A minibinder for the Ig-like domain of mouse NFAT activation molecule 1

The target was the Ig-like V-type domain of mouse NFAT activation molecule 1. The site lay along one of its beta strands and took in the neighbouring strands and loops. The binder was a 63-residue miniprotein.

Target sequence: LPIMVSLANTDVFFSCRIEDFTRLQRDLPVKLFHTDIHGRRRWEKQINCQHRPGMENHTRDCMVKLSQANTSATGIYYFIVEGEETYQSDGVVILVR

Starting binder: MLRILVSLADLALNFYDGPAPSPEQRRRVAEAERDYDLLAVFVQPAEGMPGKLLWTYIFRRRR

Here is the predicted structure of the unmutated complex.
């Protein structure tokens, strides 16, 4: 698992790239999940992602900014795409001290 | 089949600019690319600034 250690009250950035070979004619929604270090769900939200101009149409990039993160932002973050099947990223461990 | 590839960002640059990057924006990005790999570029409307876009460049340090 990638791990990032950050100081409190600093912005934290991470991203994902979605390579969608499902041949659907539409972009599936992307959700970000936050859990504590024990895996208990804290929250989820849908995030916006963008196709890059001049890049492959099946690829989207998504950015997460945690503005002025405090210790409550500590935990594991997952990107999830739900269609007929559910796709989940590796977790990103963020440790705010 | 669908793959989700996660990256941590080592550097982020933000610019408020028009639909085409200004020469200064391009210069700053090129300078960062000397030591960092560009992971993604995001462009969105700048809140409170009609006609302006917020450009965000996300980088990862090489090696």
């Amino acid at each position: 698992l990638p791990i990032m250690v950050s100081l409190a009250n600093t912005d934290v950035f991470f991203s994902c790239r979605i390579e969608d070979f499902t041949r659907l004619q539409r972009d599936l929604p992307v959700k970000l999940f936050h859990t504590d270090i024990h895996g208990r769900r804290r929250w989820e939200k849908q995030i916006n992602c963008q196709h890059r101009p001049g890049m492959e149409n099946h690829t989207r990039d998504c950015m997460v900014k945690l503005s002025q993160a405090n210790t409550s932002a500590t935990g594991i973050y997952y990107f999830i795409v739900e269609g007929e099947e559910t796709y989940q990223s590796d977790g990103v461990v963020i440790l705010v001290r | 089949m669908l793959r989700i590839l996660v990256s941590l960002a080592d550097l982020a640059l933000n610019f408020y600019d028009g639909p085409a990057p200004s020469p200064e924006q391009r210069r700053r990005v090129a300078e960062a690319e000397r030591d960092y790999d560009l992971l993604a570029v995001f462009v969105q409307p700048a809140e409170g600034m009609p006609g302006k876009l917020l450009w965000t460049y996300i980088f990862r340090r090489r090696r």

In the starting design, the binder's first strand paired with the target like an extra strand in a sheet, with backbone hydrogen bonds from binder M1, R3, L5 and S7 to target F21, E19, R17 and S15. The alternating binder side chains, L2, I4, V6 and L8, met a largely hydrophobic surface that included target F79, V81, Y87 and V92. The binder's third and fourth strands covered target F13, Q50, D61 and M63. All structures and outcomes here were computed, and none was tested by experiment. Each step was made from the best design so far and compared with it.

The first step made the L39V variant, which showed essentially unchanged predicted binding. This residue in the binder's third strand hydrogen-bonded to target R17 through its backbone, which valine did just as leucine had. The starting design remained the best so far.

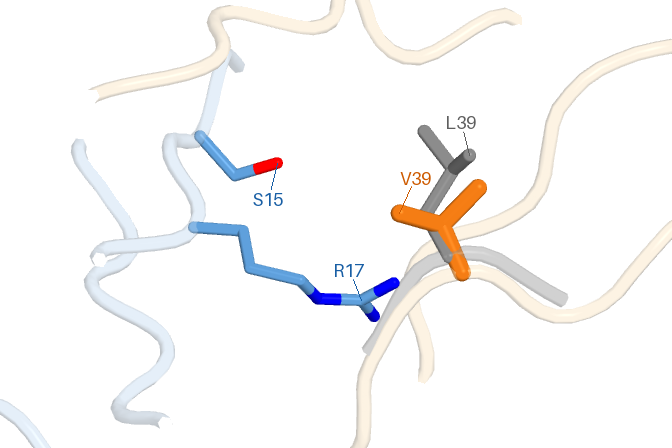
Binder change L39V near target S15 and R17, with the old side chain in gray, the new one in orange and target residues in blue. Each close-up shows one of several predicted models, with close polar atoms joined by dashes; a bond that most other predictions lack is treated as absent in the text.

With I58L, the binder was predicted to bind far more readily. Both residues, at this spot in the fourth strand, rested against target F13 and M63, so the contacts alone did not explain the gain. Leucine branches one carbon farther from the backbone than isoleucine, and that shape may have fitted the two hydrophobic side chains better. The change was carried forward.

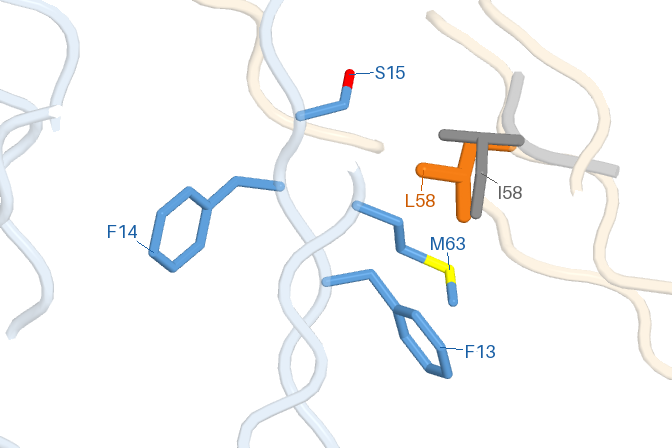
Binder change I58L beside target F13, F14, S15 and M63.

F42L, in the binder's third strand, was expected to lower affinity sharply and was dropped. Phenylalanine had spanned target Q50, D61, C62 and M63, whereas leucine reached only Q50 and M63. The backbone of binder L39 also switched partners from target R17 to R52. The broad, flat ring probably covered a surface that the smaller side chain could not.

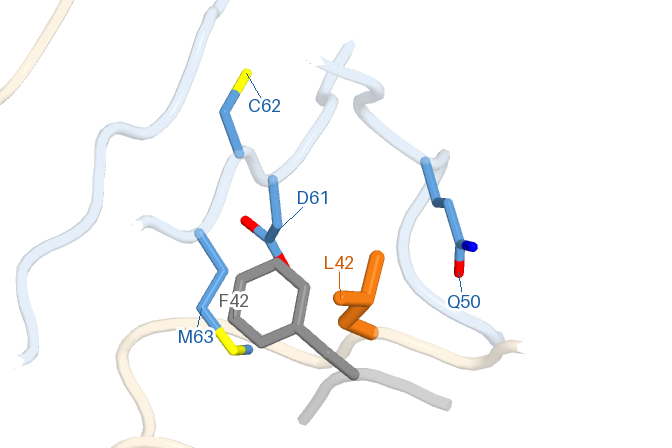
Binder change F42L with target Q50, D61, C62 and M63.

L5Q, in the first strand, improved predicted affinity. The backbone pairing with target R17 was preserved, while contacts around it rearranged. Binder I4 gained target I18 and left F79, binder L2 left I18, and a backbone hydrogen bond from binder V41 to target R52 appeared as the one from binder L39 to target R17 went. A polar glutamine plausibly suited the charged surroundings of target R17 and E19 better than leucine, though no new contact of its own confirmed this. The best design so far now carried I58L and L5Q.

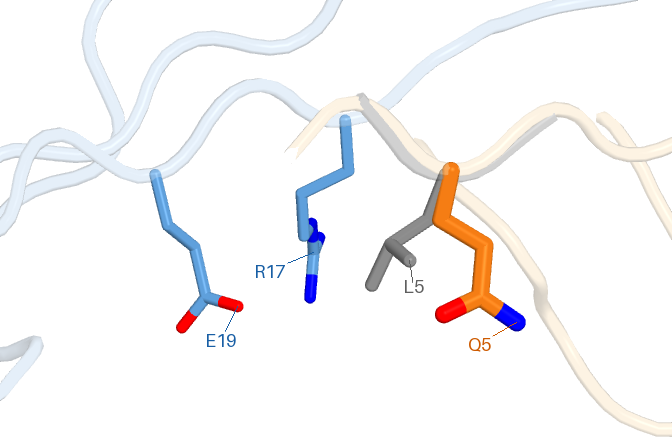
Binder change L5Q next to target R17 and E19.

Owing to L58H, the modelled complex weakened greatly, so leucine stayed. Histidine still touched target F13 and M63, and three earlier contacts returned: binder L2 with target I18, binder I4 with target F79, and binder L39 with target R17. The likely cost lay in setting a polar ring against a hydrophobic patch, where its nitrogens would lack good hydrogen-bonding partners.

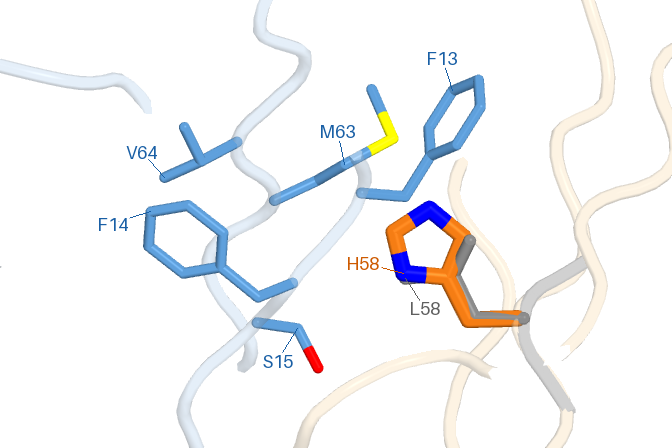
Binder change L58H among target F13, F14, S15, M63 and V64.

The R3M variant showed much reduced predicted binding and was set aside. In the first strand, arginine had paired its backbone with target E19, formed a salt bridge to the same residue and leaned on target F21. Methionine made no lasting contact, the binder shifted on the target, and the bond from binder V41 to target R52 was lost. Since methionine has the same backbone groups, the charged side chain had probably helped hold the paired strands in register.

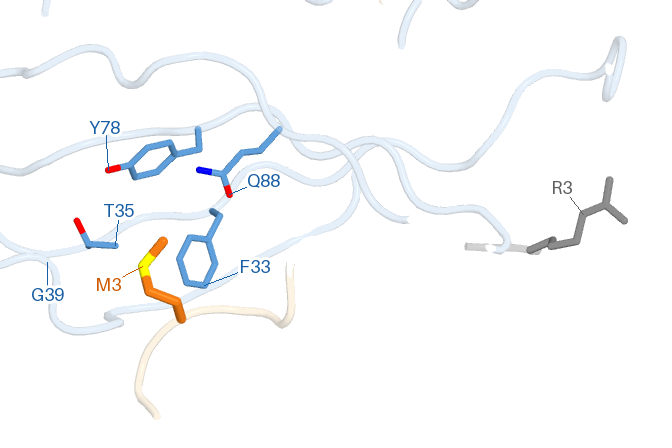
Binder change R3M, with the old binder laid onto the new pose, near target F33, T35, G39, Y78 and Q88.

With M1V, the binder was predicted to bind about as before, and the change was not kept. Valine at the binder's N-terminal tip retained the backbone hydrogen bond to target F21 but lost methionine's packing against it. That packing apparently contributed little.

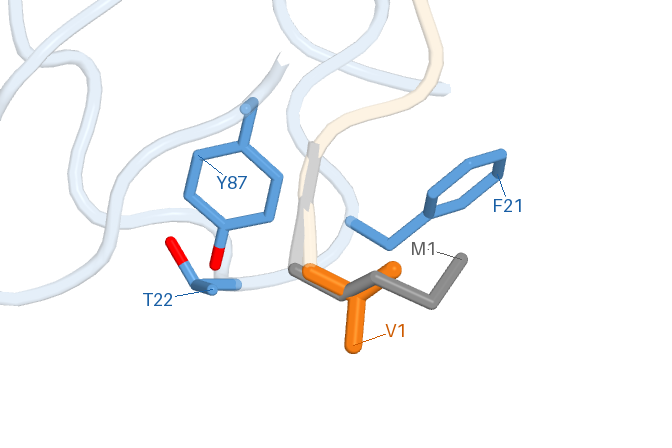
Binder change M1V near target F21, T22 and Y87.

V6R, in the binder's first strand, was expected to lower affinity greatly. Valine had nestled against target F79 and V92. Arginine kept both, reached target P2 and D90, and hydrogen-bonded to the backbone of target G91, while the earlier contacts of binder L2, I4 and L39 returned. Fitting a long, charged side chain into this hydrophobic spot probably cost more than the extra contacts repaid. Valine was retained.

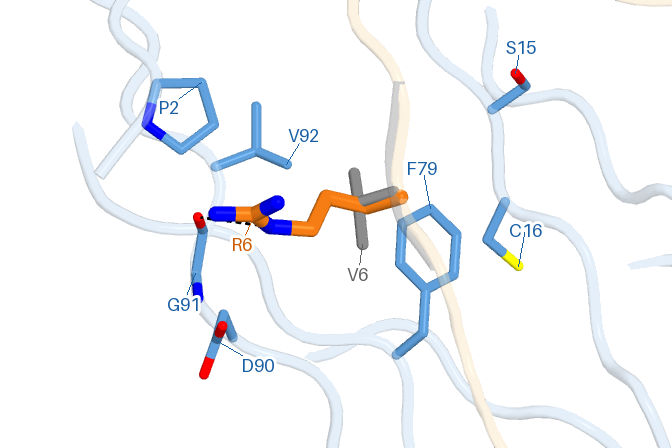
Binder change V6R among target P2, F79, D90, G91 and V92.

L58I, which restored the starting residue with Q5 now in place, weakened predicted affinity by a wide margin. Its partners were still target F13 and M63. Elsewhere, the earlier contacts of binder L2, I4 and L39 came back and binder V41 lost its bond to target R52. Leucine, which stayed, had thus beaten its isomer with either residue at position 5, suggesting that shape mattered here as well as hydrophobicity.

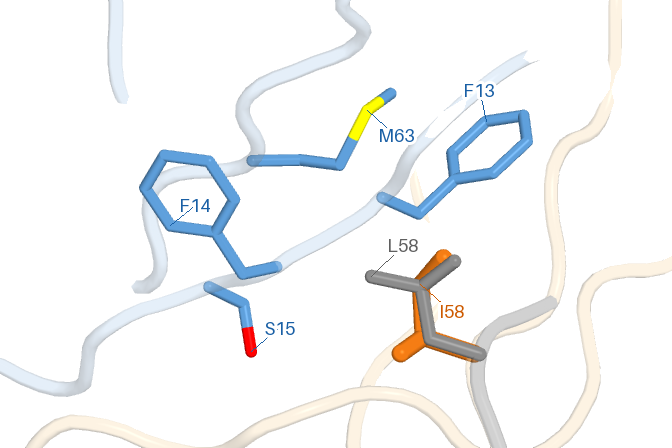
Binder change L58I beside target F13, F14, S15 and M63.

After M1G, the modelled complex stayed about as strong as before. Like valine, glycine gave up the packing on target F21 and kept the backbone hydrogen bond to it, so this position seemed to need no side chain at all. The best design so far was unchanged.

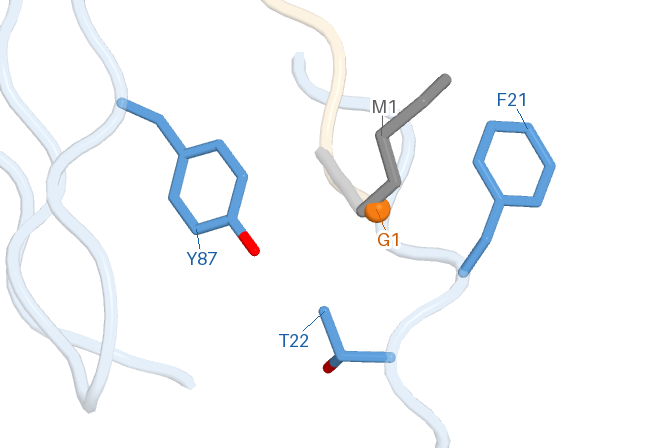
Binder change M1G near target F21, T22 and Y87.

The L2F variant showed roughly unchanged predicted binding. Leucine, early in the first strand, had lain against target D20, V81 and Y87, and phenylalanine kept these and added target L28. There appeared to be room for a larger hydrophobic group but little reward for it, and the change was not adopted.

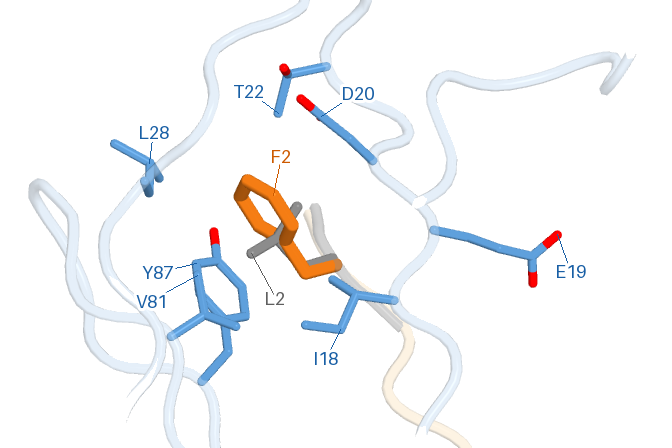
Binder change L2F with target D20, L28, V81 and Y87.

With F42H, the binder was predicted to bind far less readily. Histidine hydrogen-bonded to target Q50 and touched Q50 and M63, but like leucine it lost D61 and C62. Binder L2 regained target I18, and binder L39 replaced V41 as the partner of target R52. The new hydrogen bond evidently did not make up for a smaller, more polar ring, and phenylalanine stayed.

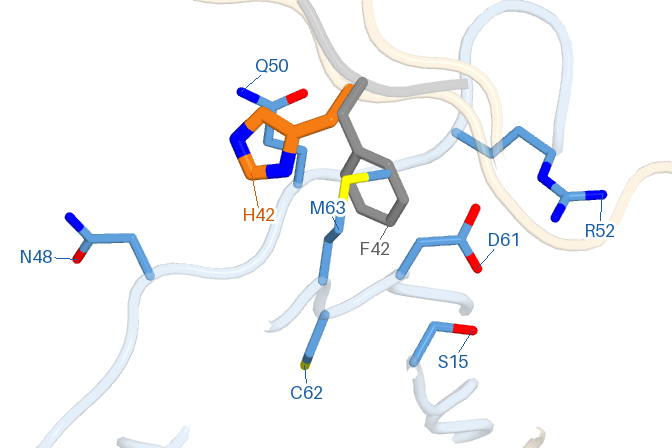
Binder change F42H among target Q50, R52, D61, C62 and M63.

L58Y was expected to lower affinity steeply and was discarded. Tyrosine kept target F13 and M63, spread onto F14 and S15, and hydrogen-bonded to the backbone of target V64. Binder L2 and I4 regained target I18 and F79, and target R52 again passed from binder V41 to L39. The bulky ring may have disturbed how the binder's sheet sat on the target, consistent with a patch closely matched to leucine.

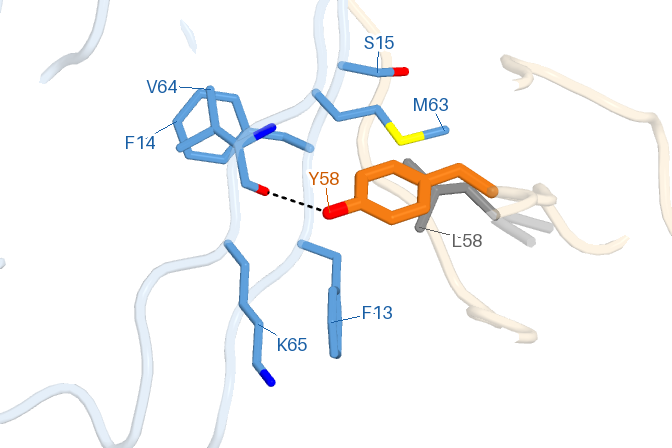
Binder change L58Y among target F13, F14, S15, M63 and V64.

F42Y greatly weakened predicted affinity and was not kept. Tyrosine, only a hydroxyl larger, hydrogen-bonded to the backbone of target N48 and stayed on Q50 and M63, but left D61 and C62. Binder V41 lost target R52, while binder L2 and I4 regained target I18 and F79. Leucine, histidine and tyrosine had all lost the same two partners, which suggested that the exact seating of the phenylalanine ring was what counted.

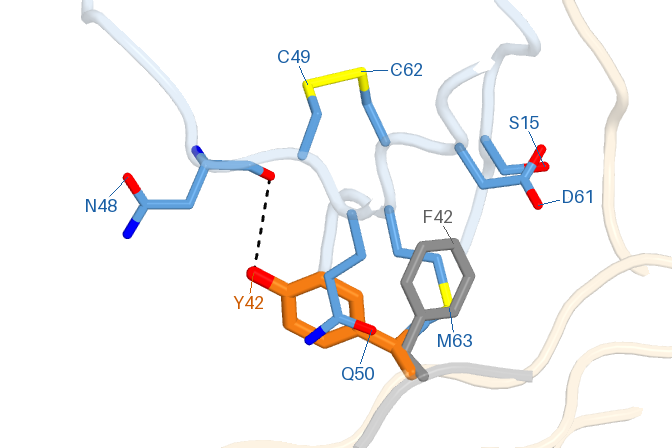
Binder change F42Y among target N48, Q50, D61, C62 and M63.

Owing to A12W, in the binder's second strand, the modelled complex weakened. Alanine had touched target F13, and tryptophan touched both F13 and D11. Binder L39 recovered its bond to target R17 as binder V41 lost its bond to target R52. The large ring perhaps crowded a spot where several binder residues already converged on target F13. Alanine was retained.

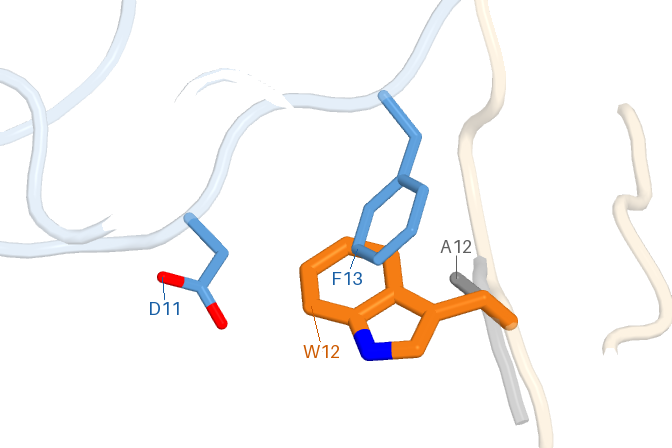
Binder change A12W next to target D11 and F13.

The A40K variant showed greatly reduced predicted binding and was dropped. Alanine, in the third strand, had only grazed target R52 and D61. Lysine lay against target S15 and D61 and hydrogen-bonded to S15 and the backbone of target C16. Those contacts did not explain the loss by themselves, but confining a long, positive side chain near target R17 and R52 may have brought crowding and charge repulsion.

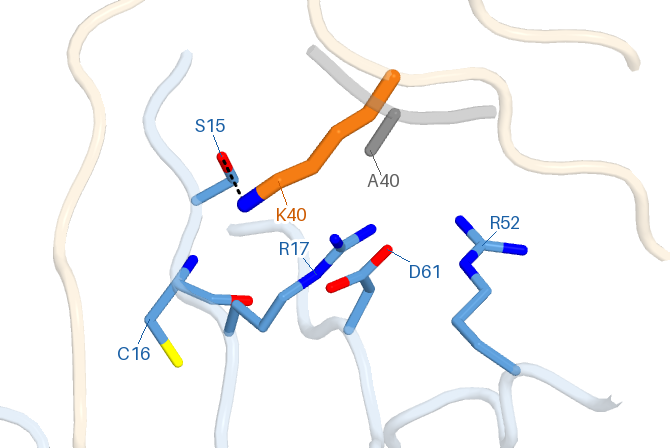
Binder change A40K among target S15, C16, R17, R52 and D61.

The best design overall carried L5Q and I58L. It was predicted to bind far better than the starting design, and its interface was modelled with confidence.

Final binder: MLRIQVSLADLALNFYDGPAPSPEQRRRVAEAERDYDLLAVFVQPAEGMPGKLLWTYLFRRRR

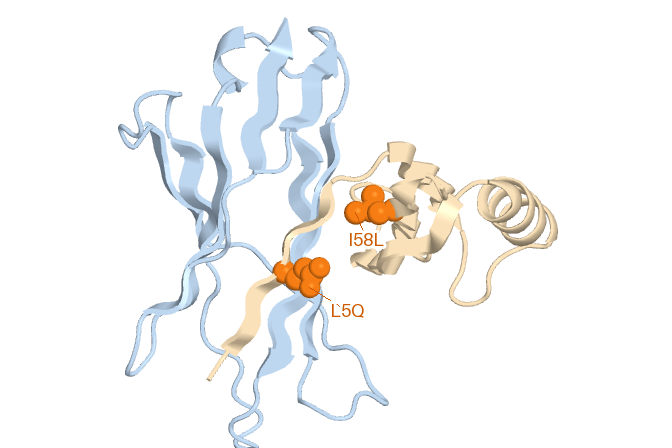
The whole final complex, with the target in pale blue, the binder in pale orange and the side chains changed by L5Q and I58L as orange spheres.

Against this target, the predictions favored a binder whose first strand and flanking residues paired, backbone to backbone, with the target from F13 to F21. Along that strand they favored arginine at binder position 3, opposite target E19, and glutamine over leucine at position 5. Hydrophobic side chains at binder positions 2, 4, 6 and 8 met the surface around target F79, V81, Y87 and V92, although positions 4 and 8 were never varied. Beyond the strand, they favored phenylalanine at binder position 42, spanning target Q50, D61, C62 and M63, and leucine at position 58, against target F13 and M63. Binder positions 1, 2 and 39 tolerated the changes tried.

The predictions argued against losing the arginine at binder position 3, placing a long, charged side chain at 6 or 40, adding bulk at 12, and replacing F42 or L58 even with close relatives. They favored side chains of fitting size and shape, with alanine at 12 and 40, over those that merely added contacts or hydrogen bonds.